Client: The target is a MoaD/ThiS family protein from Zooshikella, possibly one domain of it: MKLTVFLQGQLRHLIGKDEVVLSLPTPSLSVALHMLCELPFGSRLLAQDGSISPSILFFLGDQQICATDDVSFKHGDTLTLLSPISGG

The starting binder is a nanobody: QVKLQQSGGGLVQPGGSLRLSCAASESISNIYEEGWYRQAPGNQRELVATIYSPNAYVYADSVKGRFTISRDNAKNTVYLQMNNLEPGDTAVYYCNLVLYPSEDDEYDYWGQGTQVTVSS

Co-folded model of the target and the binder:
């Protein structure tokens, strides 16, 4: 299953891409996040302790979700990662 | 140190196919990303495709469904398979290799460029 992952805010700036396409072996949020964290830019998604940074917002389509939600993707779904630009 | 050697360009009719190759001079373990860019006369260089892994990639909207990026790790070579070529695909194509920083900033390597011409 192919999932389009949009990168917005500071993530778009740091990574230099608007999106990435993942070929998921399992259509789940946990698998998608694992694959993203394994990518070369995956450190941009992590806090110092190795967990997903709490500053990143996640959206399924236009619906905000949590990184720990039990989400199963359907064909045509999109995931958005937004890292708000903070002061400083 | 690292050299990128491109091959596979040329002249083709609309609807035709070409496969571009970009071979690195040595095995590289700290690759951040690999990709293809293109530049038509009078235009800025634009992204065509990026590969992070066989399961993670980026394509420009204008080439989705027609172009496929891939990598042969044993040959240290990245490919761009271009199908259903259109006159708008005419450009010089450059492969690009970006490495993780080691001592300094990120290292950014470019192939020499190869002309792709699509004309009837």

Where do they meet?

Consultant: Along the target's Lys17 loop, its strand from Glu19 to Ser23, and a hydrophobic patch at Leu39, Pro40 and Phe41. The binder's CDR2 loop follows the strand, while its Glu33 and Lys64 form salt bridges with target Lys17 and Glu19. Numbering is sequential along each chain. Every structure and binding effect here is predicted by computation, not measured.

Client: The first round gives the binder aspartate in place of Pro101 and arginine in place of Glu106. What happens?

Consultant: The pair is computed to be favorable and becomes the incumbent, the best design so far. Neither CDR3 position steadily touches the target before or after, and binder Tyr100 loses its packing on target Pro40, so contacts don't explain the gain.

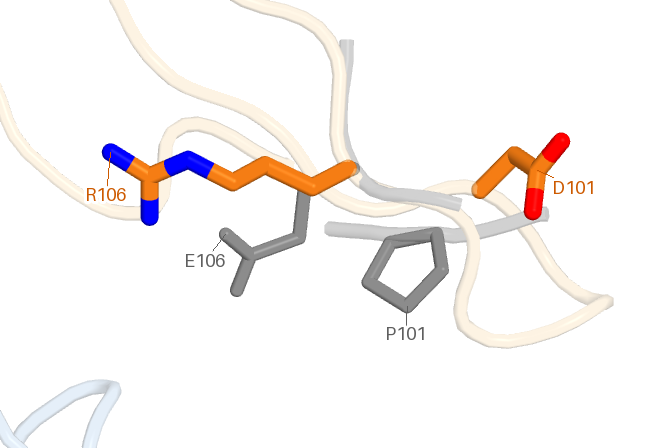
Asp101 and Arg106, with old side chains gray and new ones orange; target residues, blue elsewhere, are too distant to appear. In every panel, a dashed line is a polar contact in that particular model; the text follows the consensus of the predictions, so the two can differ.

Client: Methionine in place of Val58, with arginine in place of Asp104?

Consultant: That is computed to be strongly unfavorable. Position 58 trades target Val20 for Glu19 while keeping Lys17, and Arg104 only grazes target Arg44. Binder Tyr52 also slips off target Pro40, which may cost hydrophobic contact.

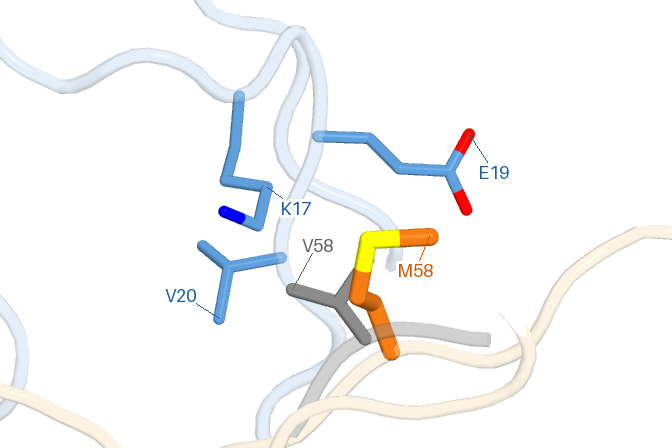
Methionine in place of Val58, near target Lys17, Glu19 and Val20.

Client: Those two again, plus glutamate in place of Tyr57?

Consultant: Also strongly unfavorable, by computation. The incumbent's Tyr57 packs on target Val21 and hydrogen-bonds to its backbone and to Ser23. The variant has no reliable placement, so its contacts can't be read.

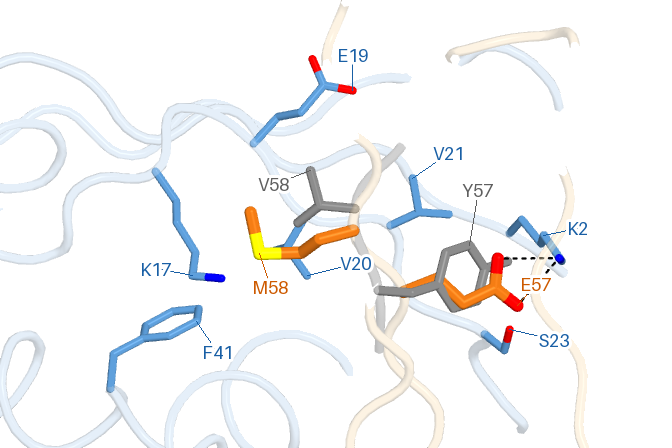
Glu57 and Met58, near target Lys2, Lys17 and Glu19 through Val21.

Client: Phenylalanine in place of Tyr32, valine in place of Tyr52 and phenylalanine in place of Tyr57?

Consultant: The trio is computed to be very unfavorable, leaving the pose uncertain. The incumbent's Tyr32 and Tyr52 both cover target Pro40 and Phe41. The phenylalanines lack hydroxyls and valine lacks the ring; any of these losses could matter.

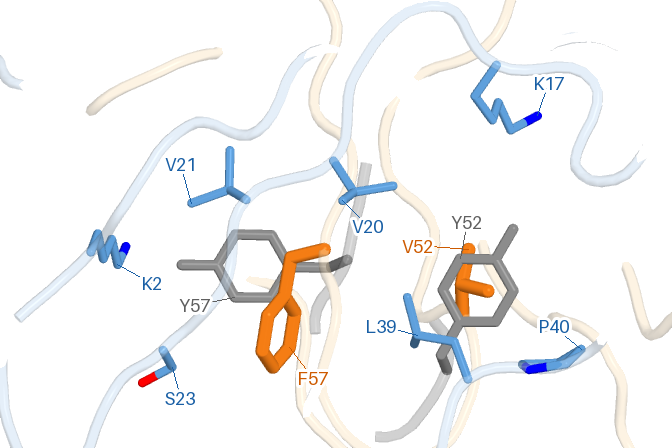
Val52 and Phe57, near target Val20, Val21 and Pro40.

Client: Leucine in place of Ile31, aspartate in place of Glu33 and serine in place of Asn55?

Consultant: Together they are computed to be markedly unfavorable. Position 31 still brushes target Pro40, and Asp33 keeps the Lys17 salt bridge. Ser55 retains the backbone bond to target Ser23 but loses the packing, and binder Val58 moves from target Lys17 to Glu19. Shorter side chains may fit less snugly.

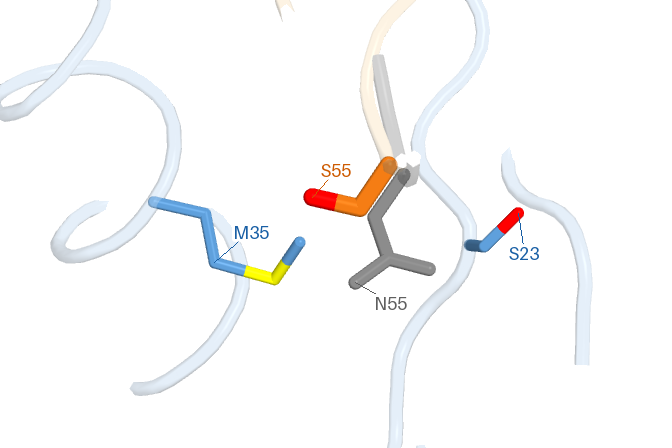
Serine in place of Asn55, near target Ser23 and Met35.

Client: Glutamate in place of both Pro54 and Tyr57?

Consultant: This round is computed to be favorable, giving a new incumbent. Glu54 just reaches target Ser23. Glu57 gives up the tyrosine's packing and Ser23 bond but keeps the backbone bond to target Val21, which needs no ring. Negative charge near target Lys2 may help, though no salt bridge appears here.

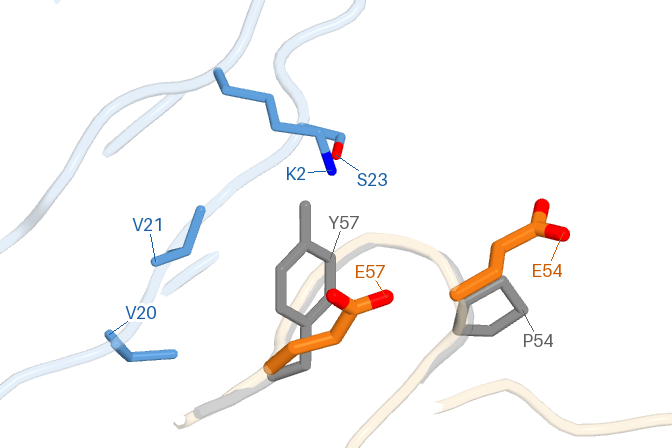
Glu54 and Glu57, near target Lys2, Val21 and Ser23.

Client: Isoleucine in place of Tyr52, lysine in place of Asn55 and aspartate in place of Glu57?

Consultant: The set is computed to be heavily unfavorable, with no dependable pose. It disturbs the ring on target Pro40 and Phe41 and both residues bonded to the target strand, so no single cause stands out.

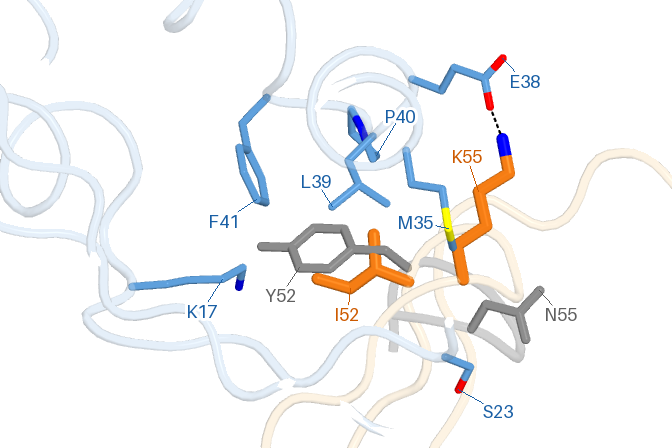
Ile52 and Lys55, near target Ser23, Pro40 and Phe41.

Client: Serine in place of Asn30, methionine in place of Val58 and arginine in place of Asp104?

Consultant: These are computed to be favorable and join the incumbent. The pose shifts: Met58 leaves target Lys17 and Val20 for Glu19, and Arg104 makes a backbone hydrogen bond with target Arg44. Binder Tyr52 gains target Lys17 and a bond to Glu19's backbone, while binder Ile31 takes over Pro40 from Tyr32 and Tyr52. Ser30 makes no steady contact. Met58 and Arg104 fare badly in round two, so their value apparently depends on Ser30, the two new glutamates, or both.

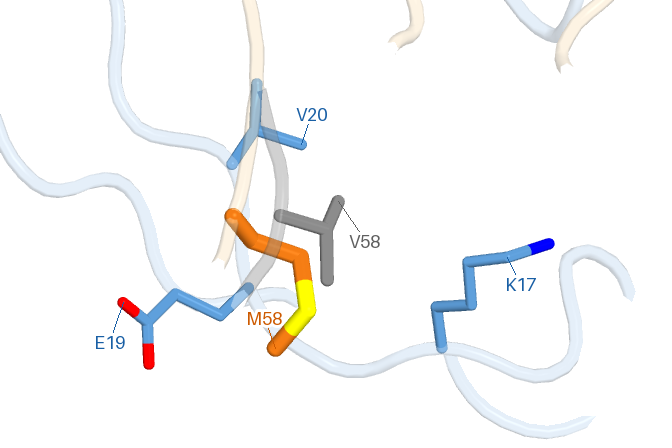
Methionine in place of Val58, beside target Lys17, Glu19 and Val20.

Client: Histidine in place of Tyr52, with aspartate in place of Arg104?

Consultant: Computation makes that sharply unfavorable, without a credible pose. The incumbent's Tyr52 spans target Lys17, Val20, Leu39 and Phe41, and smaller, more polar histidine may not. Reverting position 104 could also cost the bond with target Arg44.

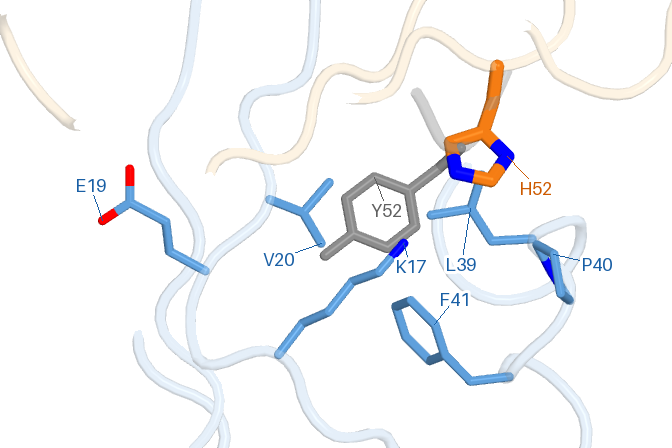
Histidine in place of Tyr52, near target Val20, Leu39 and Phe41.

Client: Serine in place of Tyr32, alanine in place of Ser53 and serine in place of Arg106?

Consultant: The result is computed to be very unfavorable, and the placement is unresolved. Binder Tyr32 and Ser53 only skim the target, but the incumbent's Arg106 now hydrogen-bonds to the backbone of target Leu14 and Ile15, probably beyond serine's reach.

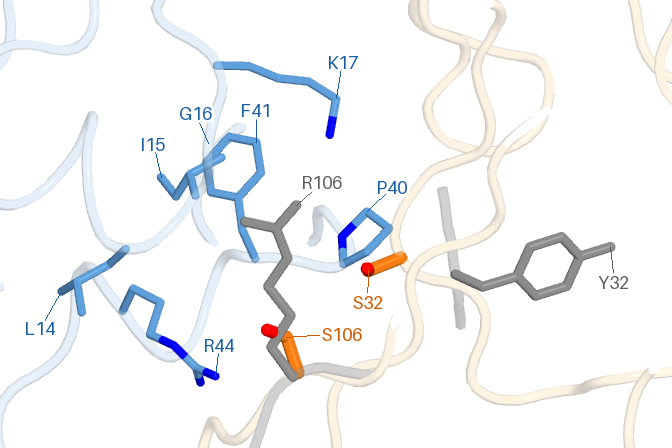
Ser32 and Ser106 laid onto the earlier pose, near target Leu14, Ile15 and Pro40.

Client: Methionine in place of Glu57, with valine in place of Tyr100?

Consultant: That pairing is computed to be strongly unfavorable, with no trustworthy pose. The incumbent's Glu57 now forms a salt bridge with target Lys2, which neutral methionine cannot. Its Tyr100 rests on target Pro40, Phe41 and Arg44, a wide surface for valine to cover.

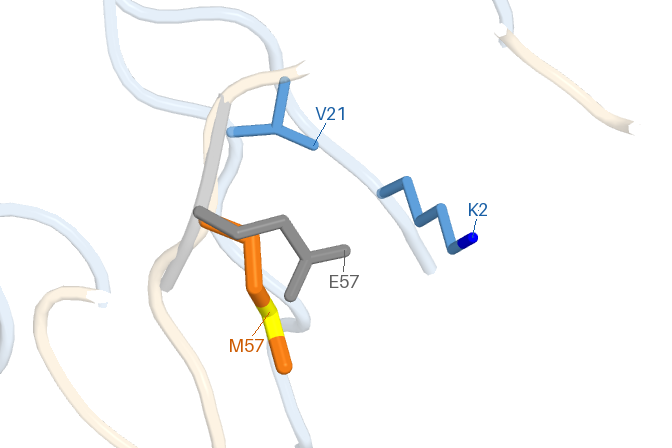
Methionine in place of Glu57, near target Lys2 and Val21.

Client: Tyrosine in place of Ile31, methionine in place of Tyr100 and tryptophan in place of Arg106?

Consultant: All together are computed to be deeply unfavorable, and no pose is convincing. Tyr31 might crowd target Pro40, Met100 lacks a flat ring, and Trp106 offers fewer hydrogen-bond donors to the target backbone.

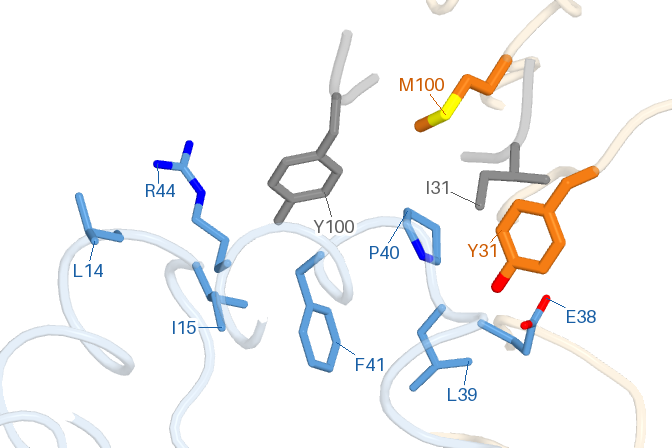
Tyr31 and Met100, near target Pro40, Phe41 and Arg44.

Client: Arginine in place of Glu33, leucine in place of Tyr52 and lysine in place of Tyr59?

Consultant: By computation, highly unfavorable, with the pose in doubt. Binder Tyr59 has little contact to lose, but Arg33 would put positive charge where glutamate pairs with target Lys17, and Leu52 lacks the hydroxyl likely bonding to target Glu19.

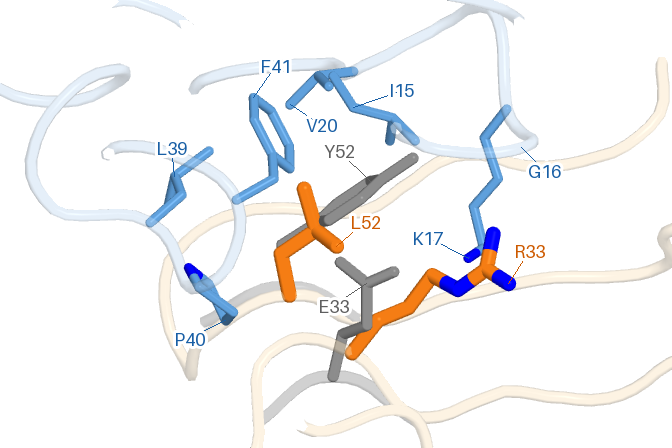
Arg33 and Leu52 laid onto the earlier pose, near target Lys17, Val20 and Phe41.

Client: Tryptophan in place of Ile31, and tyrosine in place of both Asn55 and Asp101?

Consultant: They are computed to be strongly unfavorable. Tyr55 adds packing on target Leu22, Met35 and Leu39, but the pose shifts. Trp31 leaves target Pro40, Tyr101 has no steady partner, and binder Tyr52 loses target Lys17, Glu19 and Val20. The new contacts seem not to repay those displaced.

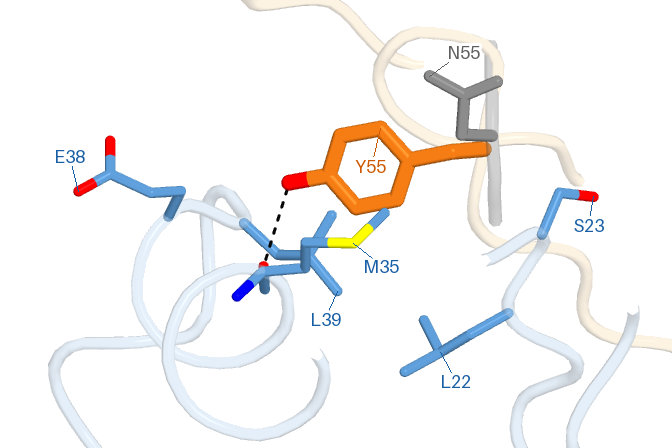
Tyrosine in place of Asn55, near target Leu22, Met35 and Leu39.

Client: Valine in place of Thr50, leucine in place of Tyr52 and threonine in place of Asp101?

Consultant: This combination is computed to be far less favorable, and cannot be placed with confidence. Binder Asp101 hardly meets target Arg44, whereas Thr50 and Tyr52 both lie against target Lys17. Removing their hydroxyls and the ring may undo that fit.

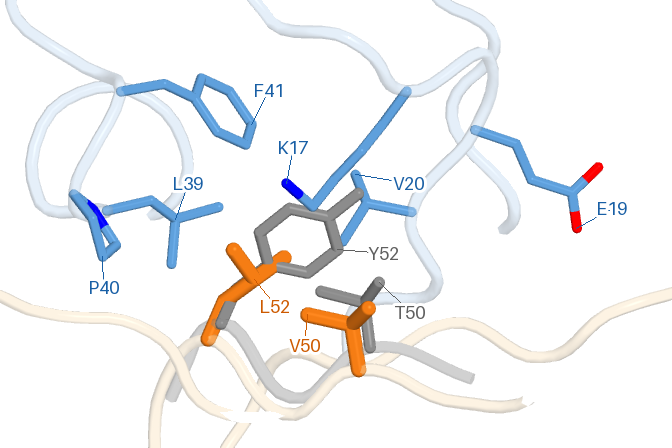
Val50 and Leu52, near target Lys17, Glu19 and Val20.

Client: Alanine in place of Val98, with leucine in place of Arg106?

Consultant: The two are computed to be severely unfavorable. Neither keeps a steady contact. Val98 only brushes target Lys17, so the likelier cost is Arg106's bonds to target Leu14 and Ile15, which seem to outweigh its repulsion from Lys17.

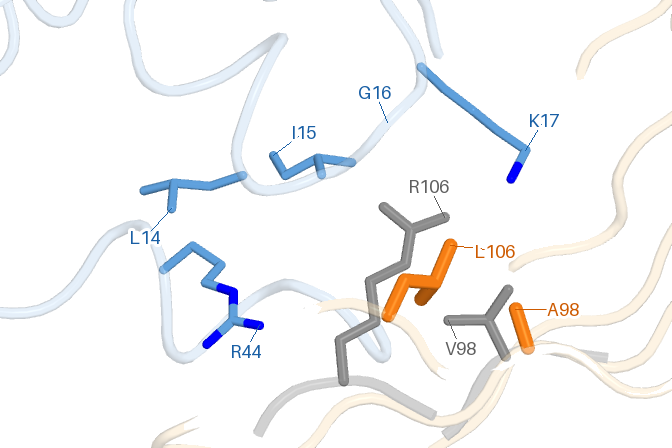
Ala98 and Leu106, near target Leu14, Ile15 and Lys17.

Client: Tryptophan in place of Glu33, with arginine in place of Glu57?

Consultant: Again the change is computed to be strongly unfavorable, with no clear pose. It removes the acids paired with target Lys17 and Lys2, and Arg57 could repel the latter.

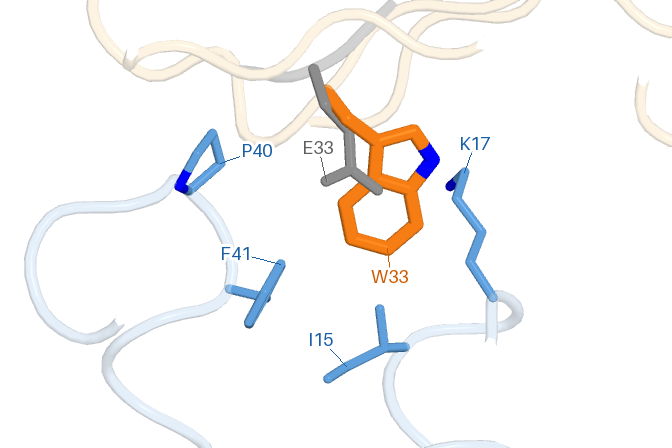
Trp33 laid onto the earlier pose, near target Lys17 and Pro40.

Client: Which design comes out best?

Consultant: The round-eight incumbent, carrying Ser30, Glu54, Glu57, Met58, Asp101, Arg104 and Arg106. It is computed to be far more favorable than the start, with a confidently modelled interface: QVKLQQSGGGLVQPGGSLRLSCAASESISSIYEEGWYRQAPGNQRELVATIYSENAEMYADSVKGRFTISRDNAKNTVYLQMNNLEPGDTAVYYCNLVLYDSERDRYDYWGQGTQVTVSS

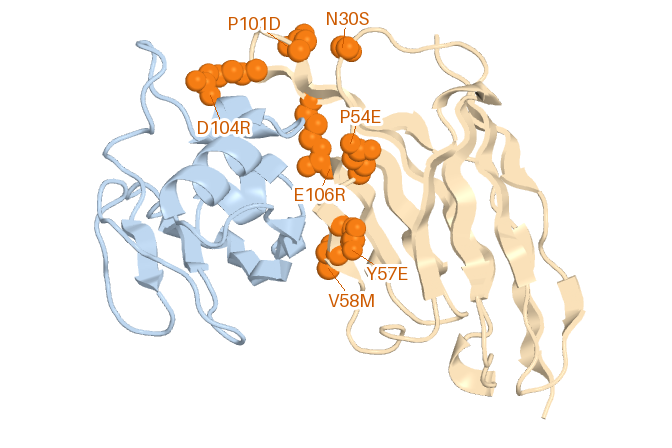
The final complex, target pale blue and binder pale orange, with changed side chains as orange spheres.

Client: So what does this target want?

Consultant: The predictions favor glutamates at binder positions 33 and 57, facing target Lys17 and Lys2, and Lys64 opposite target Glu19. They favor backbone pairing of binder Asn55 and Glu57 with the target strand, and binder Tyr52, Tyr100 and Ile31 over the hydrophobic patch. In CDR3, they favor Arg106 bonding to the backbone of target Leu14 and Ile15, and Arg104 and Asp105 making backbone bonds with target Arg44.

They argue against smaller side chains at binder 52 or 100, positive charge at 33 or 57, bulky rings at 31, and losing Arg106. Since substitutions always come in groups, these preferences are inferences, and Met58 and Arg104 look useful only in a suitable background.